Engineer: The target is an Hpt domain-containing protein from an uncultured Eubacterium species.

Target sequence: MQIKEFYGVIGSDYQKVFARLCSNAIITKFVKAFLQDESYCNFISEYKKGNLEDAFRAVHMFKGLCLNLGFENLSQSSIEITKALRGGKNDVTPQMIEKLTKDYNFVVENIKNIDD

Starting antibody Fv, numbered sequentially along each chain: VH: EVQLQESGPSLVKPSQTLSLTCSVTGDSANIIYWSWIRKFPGNKLEYMGYIFYNLLTEYHPSLKSRISITRDTSKNQYYLQLNSVTTEDTATYYCASNFFDVWGAGTTVTVSS VL: DIVLTQSPATLSVTPGDSVSLSCRASQSVGGELHWYQQKSHESPRLLIKYASQLESGIPSRFSGSGSGTDFTLSINSVETEDFGMYFCQQAESTLLTFGGGTKLEIK

Backbone model:
């Protein structure tokens, strides 16, 4: 599928991303590069270890990337977790982790269907 | 608002390395890639390359063997290194954000013996 | 490389004249063509995105049109502040390229 169709499938507004990034080719390259980002896996790992400061840093970075790429549902899931960890607290629930992981996997699986 | 400022030498000798810094100040939350562009004395603009948020780079093919663009996220700076310069590299060098909606003031570099 | 050819190279006009600047691409860029103004001793300034979308803060006397390979920047009633260089730039490829520019100067 083409990059515009990809955004439609993941429930995101392509025109907002296109207005900011100004190139289909560049957007496609950056979206495909998301498959190589480590911040999601770093968050999961540090959170499971109980390293809440490192978990916060990882999910905060991940949130920034998702917002800039315009992944609307995944951005919302990462914002909720970022808020729950802010200031050293841990208000994260298992349901929040499940939602983040589901939204992440959905984006990742659909990126694999983008034509080059 | 975001501001970009280039800094570095104004004169470089042939065969040396040109090194420039772009300093970013203000709210950069909406910037995910940074570019270098140069303007030759004849008013020709050349896109040199960019660095992306996750450190992915892409360079103009004619420069690929001698260009490096890097970033220090802790200093909010990014850098241009151009090796083995010749007089053909004499230009005004600009850094710019995203699709050139914010440009630095530019820095003129002369390559001369 | 996608080559952008701008014409004319120089355009001499009197304030109040209306002008059109041409940009032709060596292959289709769809609507991914942008226009920049550069006045003497200044950095380039983005005028128009996506062939026809006027940037915030740019006077309405500027407009753009075209798609594919042929694009036009129009200035309706040129003002003295409009003299300078105008560049088109394509973003269809990740190898971004600029046109050679058109110099708008006072007659």

Analyst: Every structure and outcome here comes from a computer prediction, with nothing measured in the lab.

Engineer: What does VH F52L do in CDR-H2?

Analyst: It is predicted to be harmless but no real help, so the starting design remains the template. Leucine rests against target Phe30 just as phenylalanine did, suggesting that this hydrophobic contact doesn't need an aromatic ring.

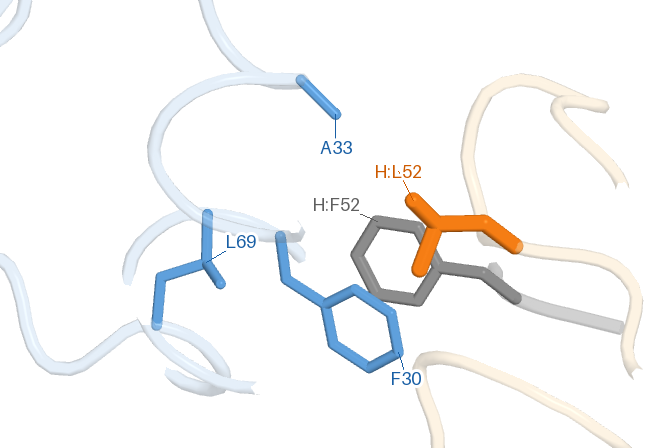
VH F52L is shown near target Phe30, Ala33 and Leu69, with the old side chain gray, the new one orange and target residues blue. Here and below, any dashes link polar atoms that lie close in one sampled model; the text goes by what most predictions agree on, which may be fewer bonds.

Engineer: And VH I31V, in CDR-H1?

Analyst: The calculation favors it, and it joins the template. Either side chain only grazes target Asn68, so the local contact doesn't explain the gain. Elsewhere, VH Phe52 picks up target Leu69, and VH Leu55 picks up target Ala33 and Asp37.

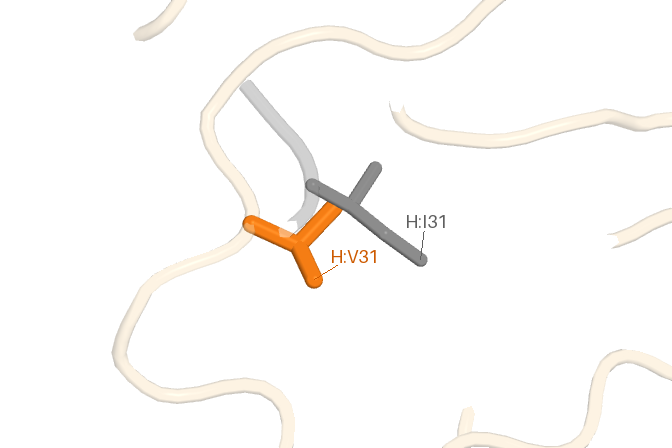
VH I31V is shown with no target residue close enough to draw.

Engineer: What about VH L55I, in CDR-H2?

Analyst: That is predicted to stabilize the complex and is carried forward. Isoleucine meets the same target residues as leucine: Ala33, Asp37 and Leu65. Its earlier branch point may adjust the loop, since VH Tyr53 trades a hydrogen bond to the target's Met61 backbone for one to Asn68. VL Tyr50 also gains a bond to the target's Ser23 backbone.

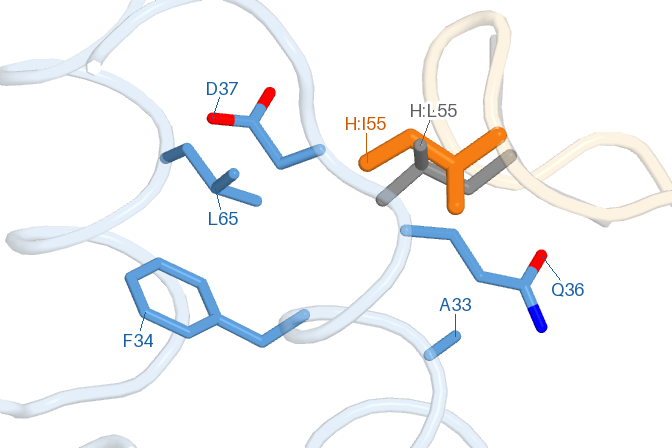
VH L55I is shown among target Ala33, Phe34, Gln36, Asp37 and Leu65.

Engineer: How does VH F100G + VL T94S fare?

Analyst: The pair is predicted to bind more tightly and becomes the template. VH position 100, in CDR-H3, has no stable target contact either way. In CDR-L3, threonine lay against target Ala25, Ile26 and Lys29, while serine lets go of Ala25 and hydrogen-bonds to Lys29. VH Tyr33 and Tyr50 also reach target Ile26. Less bulk may let the surfaces settle together, but neither swap can be credited alone.

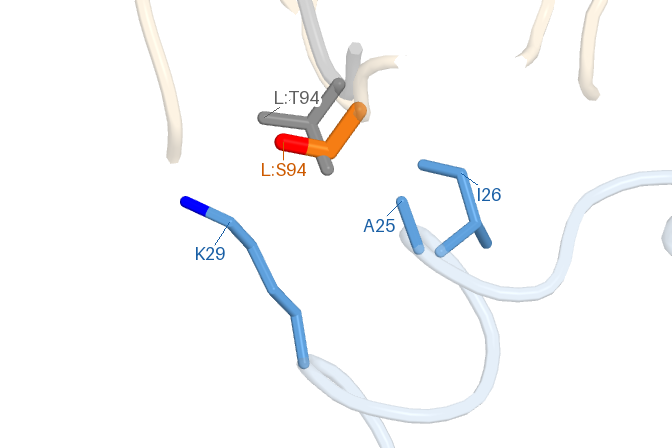
VL T94S is shown beside target Ala25, Ile26 and Lys29.

Engineer: What happens with VH I55L + VL S93D + VL S94T?

Analyst: This round is predicted to be harmful, so the template stands. VH Leu55 touches target Leu65 but gives up Gln36, which isoleucine had reached. VL Thr94 lacks serine's hydrogen bond to target Lys29, and VL position 93 stays peripheral. Two of these swaps undo earlier ones from favored rounds, which may account for the loss.

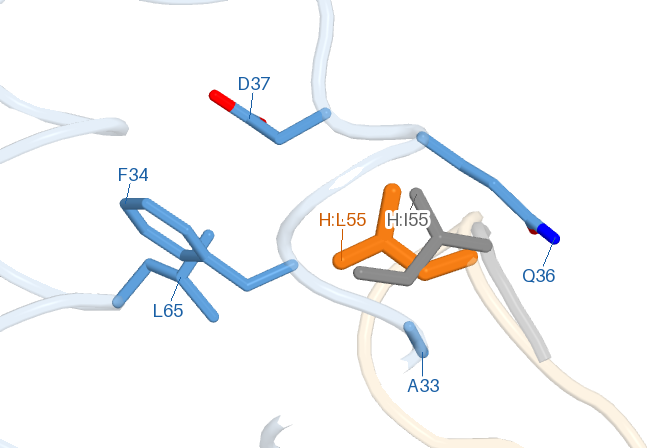
VH I55L is shown among target Ala33, Phe34, Gln36, Asp37 and Leu65.

Engineer: And VH I32T + VH F99G + VL S93G?

Analyst: Together they are predicted to destabilize the complex and are dropped. In CDR-H1, VH Ile32 nestled against target Arg20, Leu21, Phe30 and Asn68. Threonine keeps the last three and hydrogen-bonds to Arg20 and Asn68. VH Gly99 loses phenylalanine's contact with target Cys22, VL Gly93 only skims the surface, and VL Ser94 loses its bond to target Lys29. New hydrogen bonds don't guarantee a gain, perhaps because this spot is partly hydrophobic.

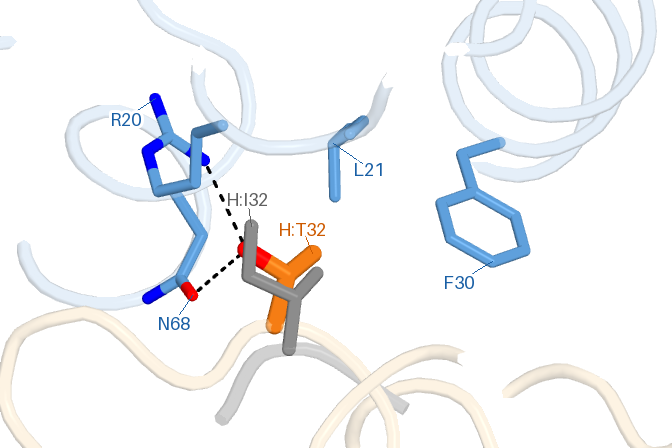
VH I32T is shown near target Arg20, Leu21, Phe30 and Asn68.

Engineer: What comes of VH I55V + VH F99Y?

Analyst: The calculation strongly disfavors it, and the template is unchanged. The shorter valine keeps target Ala33 but misses Gln36 and Asp37. Tyrosine adds target Leu21 to the Cys22 contact. Meanwhile, VH Tyr53 shifts toward target Met61 and loses its bonds to the Gly64 backbone and Asn68. A less secure CDR-H2 is a plausible cause, though either swap could be responsible.

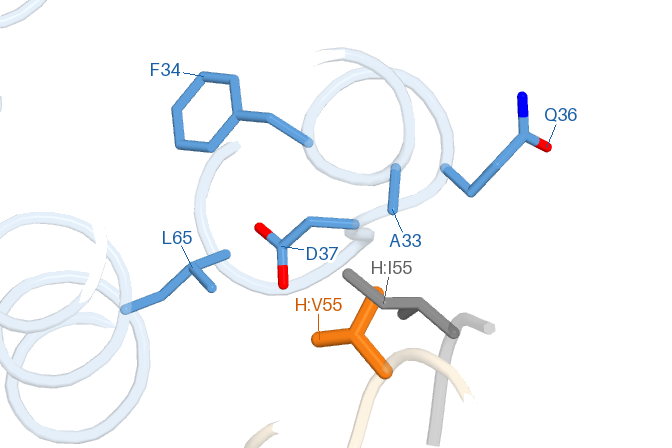
VH I55V is shown among target Ala33, Phe34, Gln36, Asp37 and Leu65.

Engineer: How about VH I32F + VH Y53Q?

Analyst: That design is predicted to bind much more weakly and is set aside. VH Phe32 retains isoleucine's contacts except target Phe30. VH Tyr53 had leaned on target Leu65 and hydrogen-bonded to Asn68 and the backbones of Gly64 and Leu65. Glutamine hardly reaches Leu65 or Asn68. It can form hydrogen bonds too, but probably lacks the length and flat surface to fill this site.

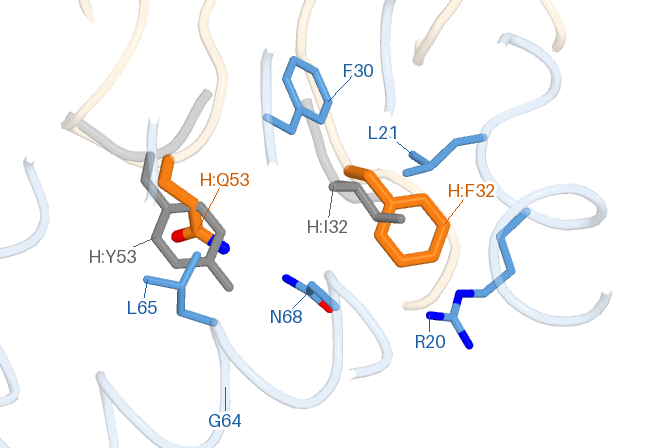
VH I32F + VH Y53Q is shown with target Arg20, Leu21, Phe30, Gly64, Leu65 and Asn68.

Engineer: And VH I32V by itself?

Analyst: It is predicted to be about neutral, so the template keeps isoleucine. Valine loses target Arg20 but holds Leu21, Phe30 and Asn68. The Arg20 contact seems dispensable when a branched hydrophobic side chain covers the rest.

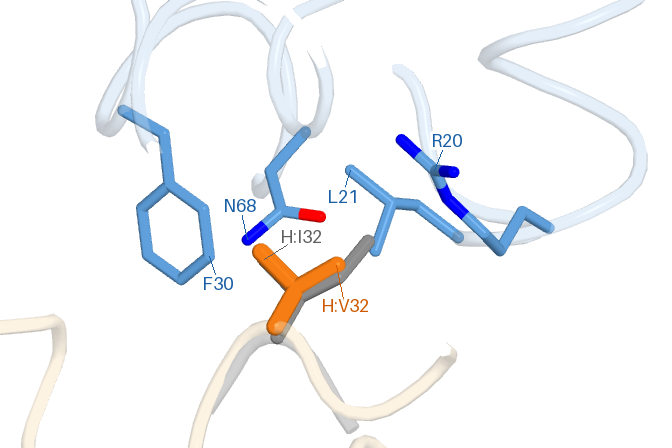
VH I32V is shown near target Arg20, Leu21, Phe30 and Asn68.

Engineer: What does VL E32Y + VL S94T do?

Analyst: It is predicted to destabilize the complex severely and isn't kept. In CDR-L1, glutamate touched target Phe18 and hydrogen-bonded to Asn24. Tyrosine spreads over Phe18, Cys22 and Ser23 without that bond. VL Thr94 again lacks the bond to target Lys29, and VH Tyr33 and Tyr50 lose target Ile26. The added surface contact apparently can't make up for these losses.

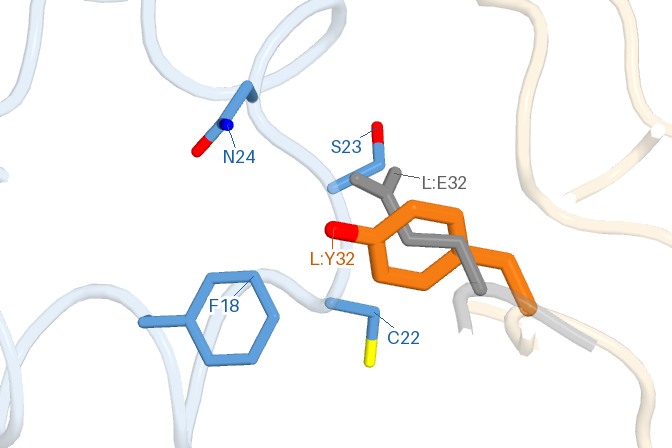
VL E32Y is shown beside target Phe18, Cys22, Ser23 and Asn24.

Engineer: What about VH N30Y + VH L56Y + VL S94M?

Analyst: The combination is predicted to be very harmful, leaving the template as it is. VH Tyr30 loses asparagine's faint touch on target Arg20. VH Tyr56 covers target Lys29, Phe30 and Ala33, as leucine did. VL Met94 keeps target Ile26 and Lys29, but without the hydrogen bond. VH Tyr33 also loses target Leu21 and Ile26, so the larger side chains may be prying the surfaces apart.

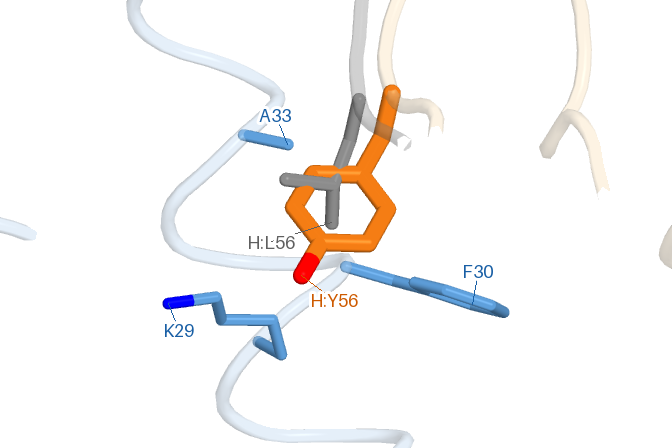
VH L56Y is shown against target Lys29, Phe30 and Ala33.

Engineer: And VL A91G, in CDR-L3?

Analyst: Much weaker binding is predicted, so alanine stays. Its backbone hydrogen-bonded to target Ser23, which glycine only brushes. VH Tyr50 and VL Ser94 lose target Ile26, and VL Lys49 loses target Cys22. Removing one methyl group frees the backbone, which may loosen the loop and its neighbors.

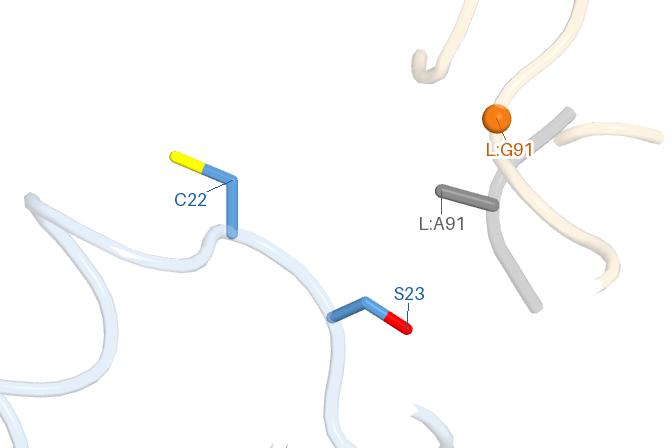
VL A91G is shown next to target Cys22 and Ser23.

Engineer: How does VH F99S + VL Y50R + VL E92Y fare?

Analyst: It is predicted to be helpful and becomes the template. VH Ser99 gives up target Cys22, but in CDR-L2, VL Arg50 lies along both target Phe18 and Cys22, where tyrosine had only Phe18. Arginine's long chain and flat, charged tip can suit an aromatic neighbor. VL Tyr92, like the glutamate before it, stays at the fringe. The light chain may be taking over at Cys22, though no swap is isolated.

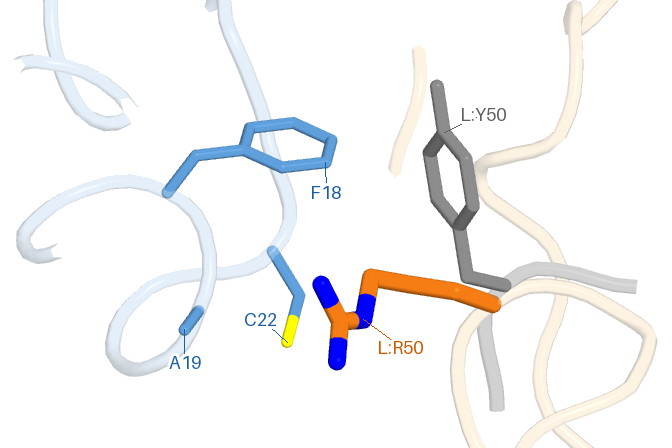
VL Y50R is shown near target Phe18, Ala19 and Cys22.

Engineer: What happens with VL S94F?

Analyst: The calculation disfavors it, and serine is retained. In this template serine touches target Lys29 without a hydrogen bond, and phenylalanine hardly manages even that contact. VL Glu32 also loses its bonds to target Asn24. Taken with the threonine and methionine rounds, this suggests that small size matters here.

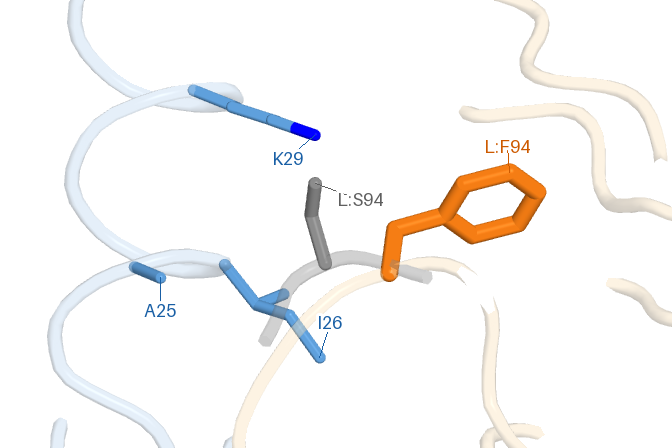
VL S94F is shown beside target Ala25, Ile26 and Lys29.

Engineer: And VL G31K + VL R50Y + VL A91G?

Analyst: That set is predicted to bind more weakly and is left out. VL position 31 makes no lasting contact as either residue. VL Tyr50 keeps target Phe18 but loses Cys22. VL Gly91 keeps the backbone bond to target Ser23 this time, so any cost of glycine may come from flexibility more than from that one bond. The shares of the loss can't be separated.

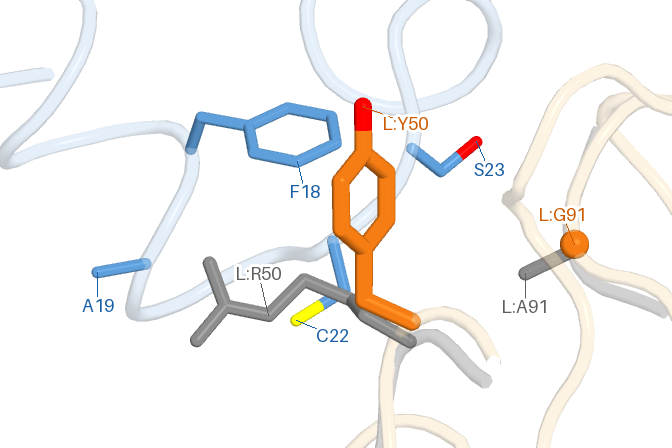
VL R50Y + VL A91G is shown with target Phe18, Ala19, Cys22 and Ser23.

Engineer: Which design comes out best overall?

Analyst: The one carrying VH I31V + L55I + F99S + F100G and VL Y50R + E92Y + T94S. It is predicted to bind far more tightly than the start, with a confidently modelled interface.

Its sequence: VH: EVQLQESGPSLVKPSQTLSLTCSVTGDSANVIYWSWIRKFPGNKLEYMGYIFYNILTEYHPSLKSRISITRDTSKNQYYLQLNSVTTEDTATYYCASNSGDVWGAGTTVTVSS VL: DIVLTQSPATLSVTPGDSVSLSCRASQSVGGELHWYQQKSHESPRLLIKRASQLESGIPSRFSGSGSGTDFTLSINSVETEDFGMYFCQQAYSSLLTFGGGTKLEIK

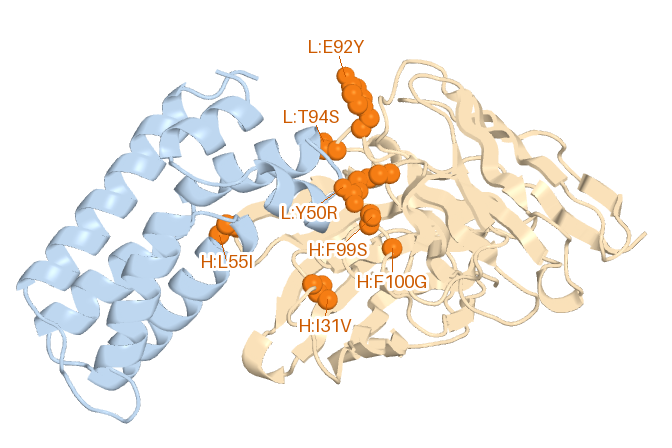
The whole final complex is shown with the target pale blue, the binder pale orange and side chains that differ from the start as orange spheres.

Engineer: So what does this target want from a binder?

Analyst: The predictions favor hydrophobic cover over target Leu21, Ile26, Phe30 and Leu65, with polar contacts around it. VH supplies that cover through isoleucine or valine at 32, tyrosines at 33 and 50, phenylalanine or leucine at 52, and leucine at 56. The favored design also has VH Ile55 reaching target Ala33, Gln36 and Asp37, VH Tyr53 bonding to target Asn68 and the nearby backbone, and VH Glu58 forming a salt bridge with target Lys29.

On VL, the predictions favor Glu32 bonding to target Asn24, Arg50 along target Phe18 and Cys22, Ala91 with its backbone bonded to target Ser23, and a small serine at 94 beside target Lys29. VH positions 99 and 100 can be small and make no contact.

The clearest things to avoid are glycine at VL 91 and bulk at VL 94. Replacing VH Tyr53 or VL Glu32, or shortening VH Ile55, also looks costly in the predictions, though that evidence comes only from combined swaps.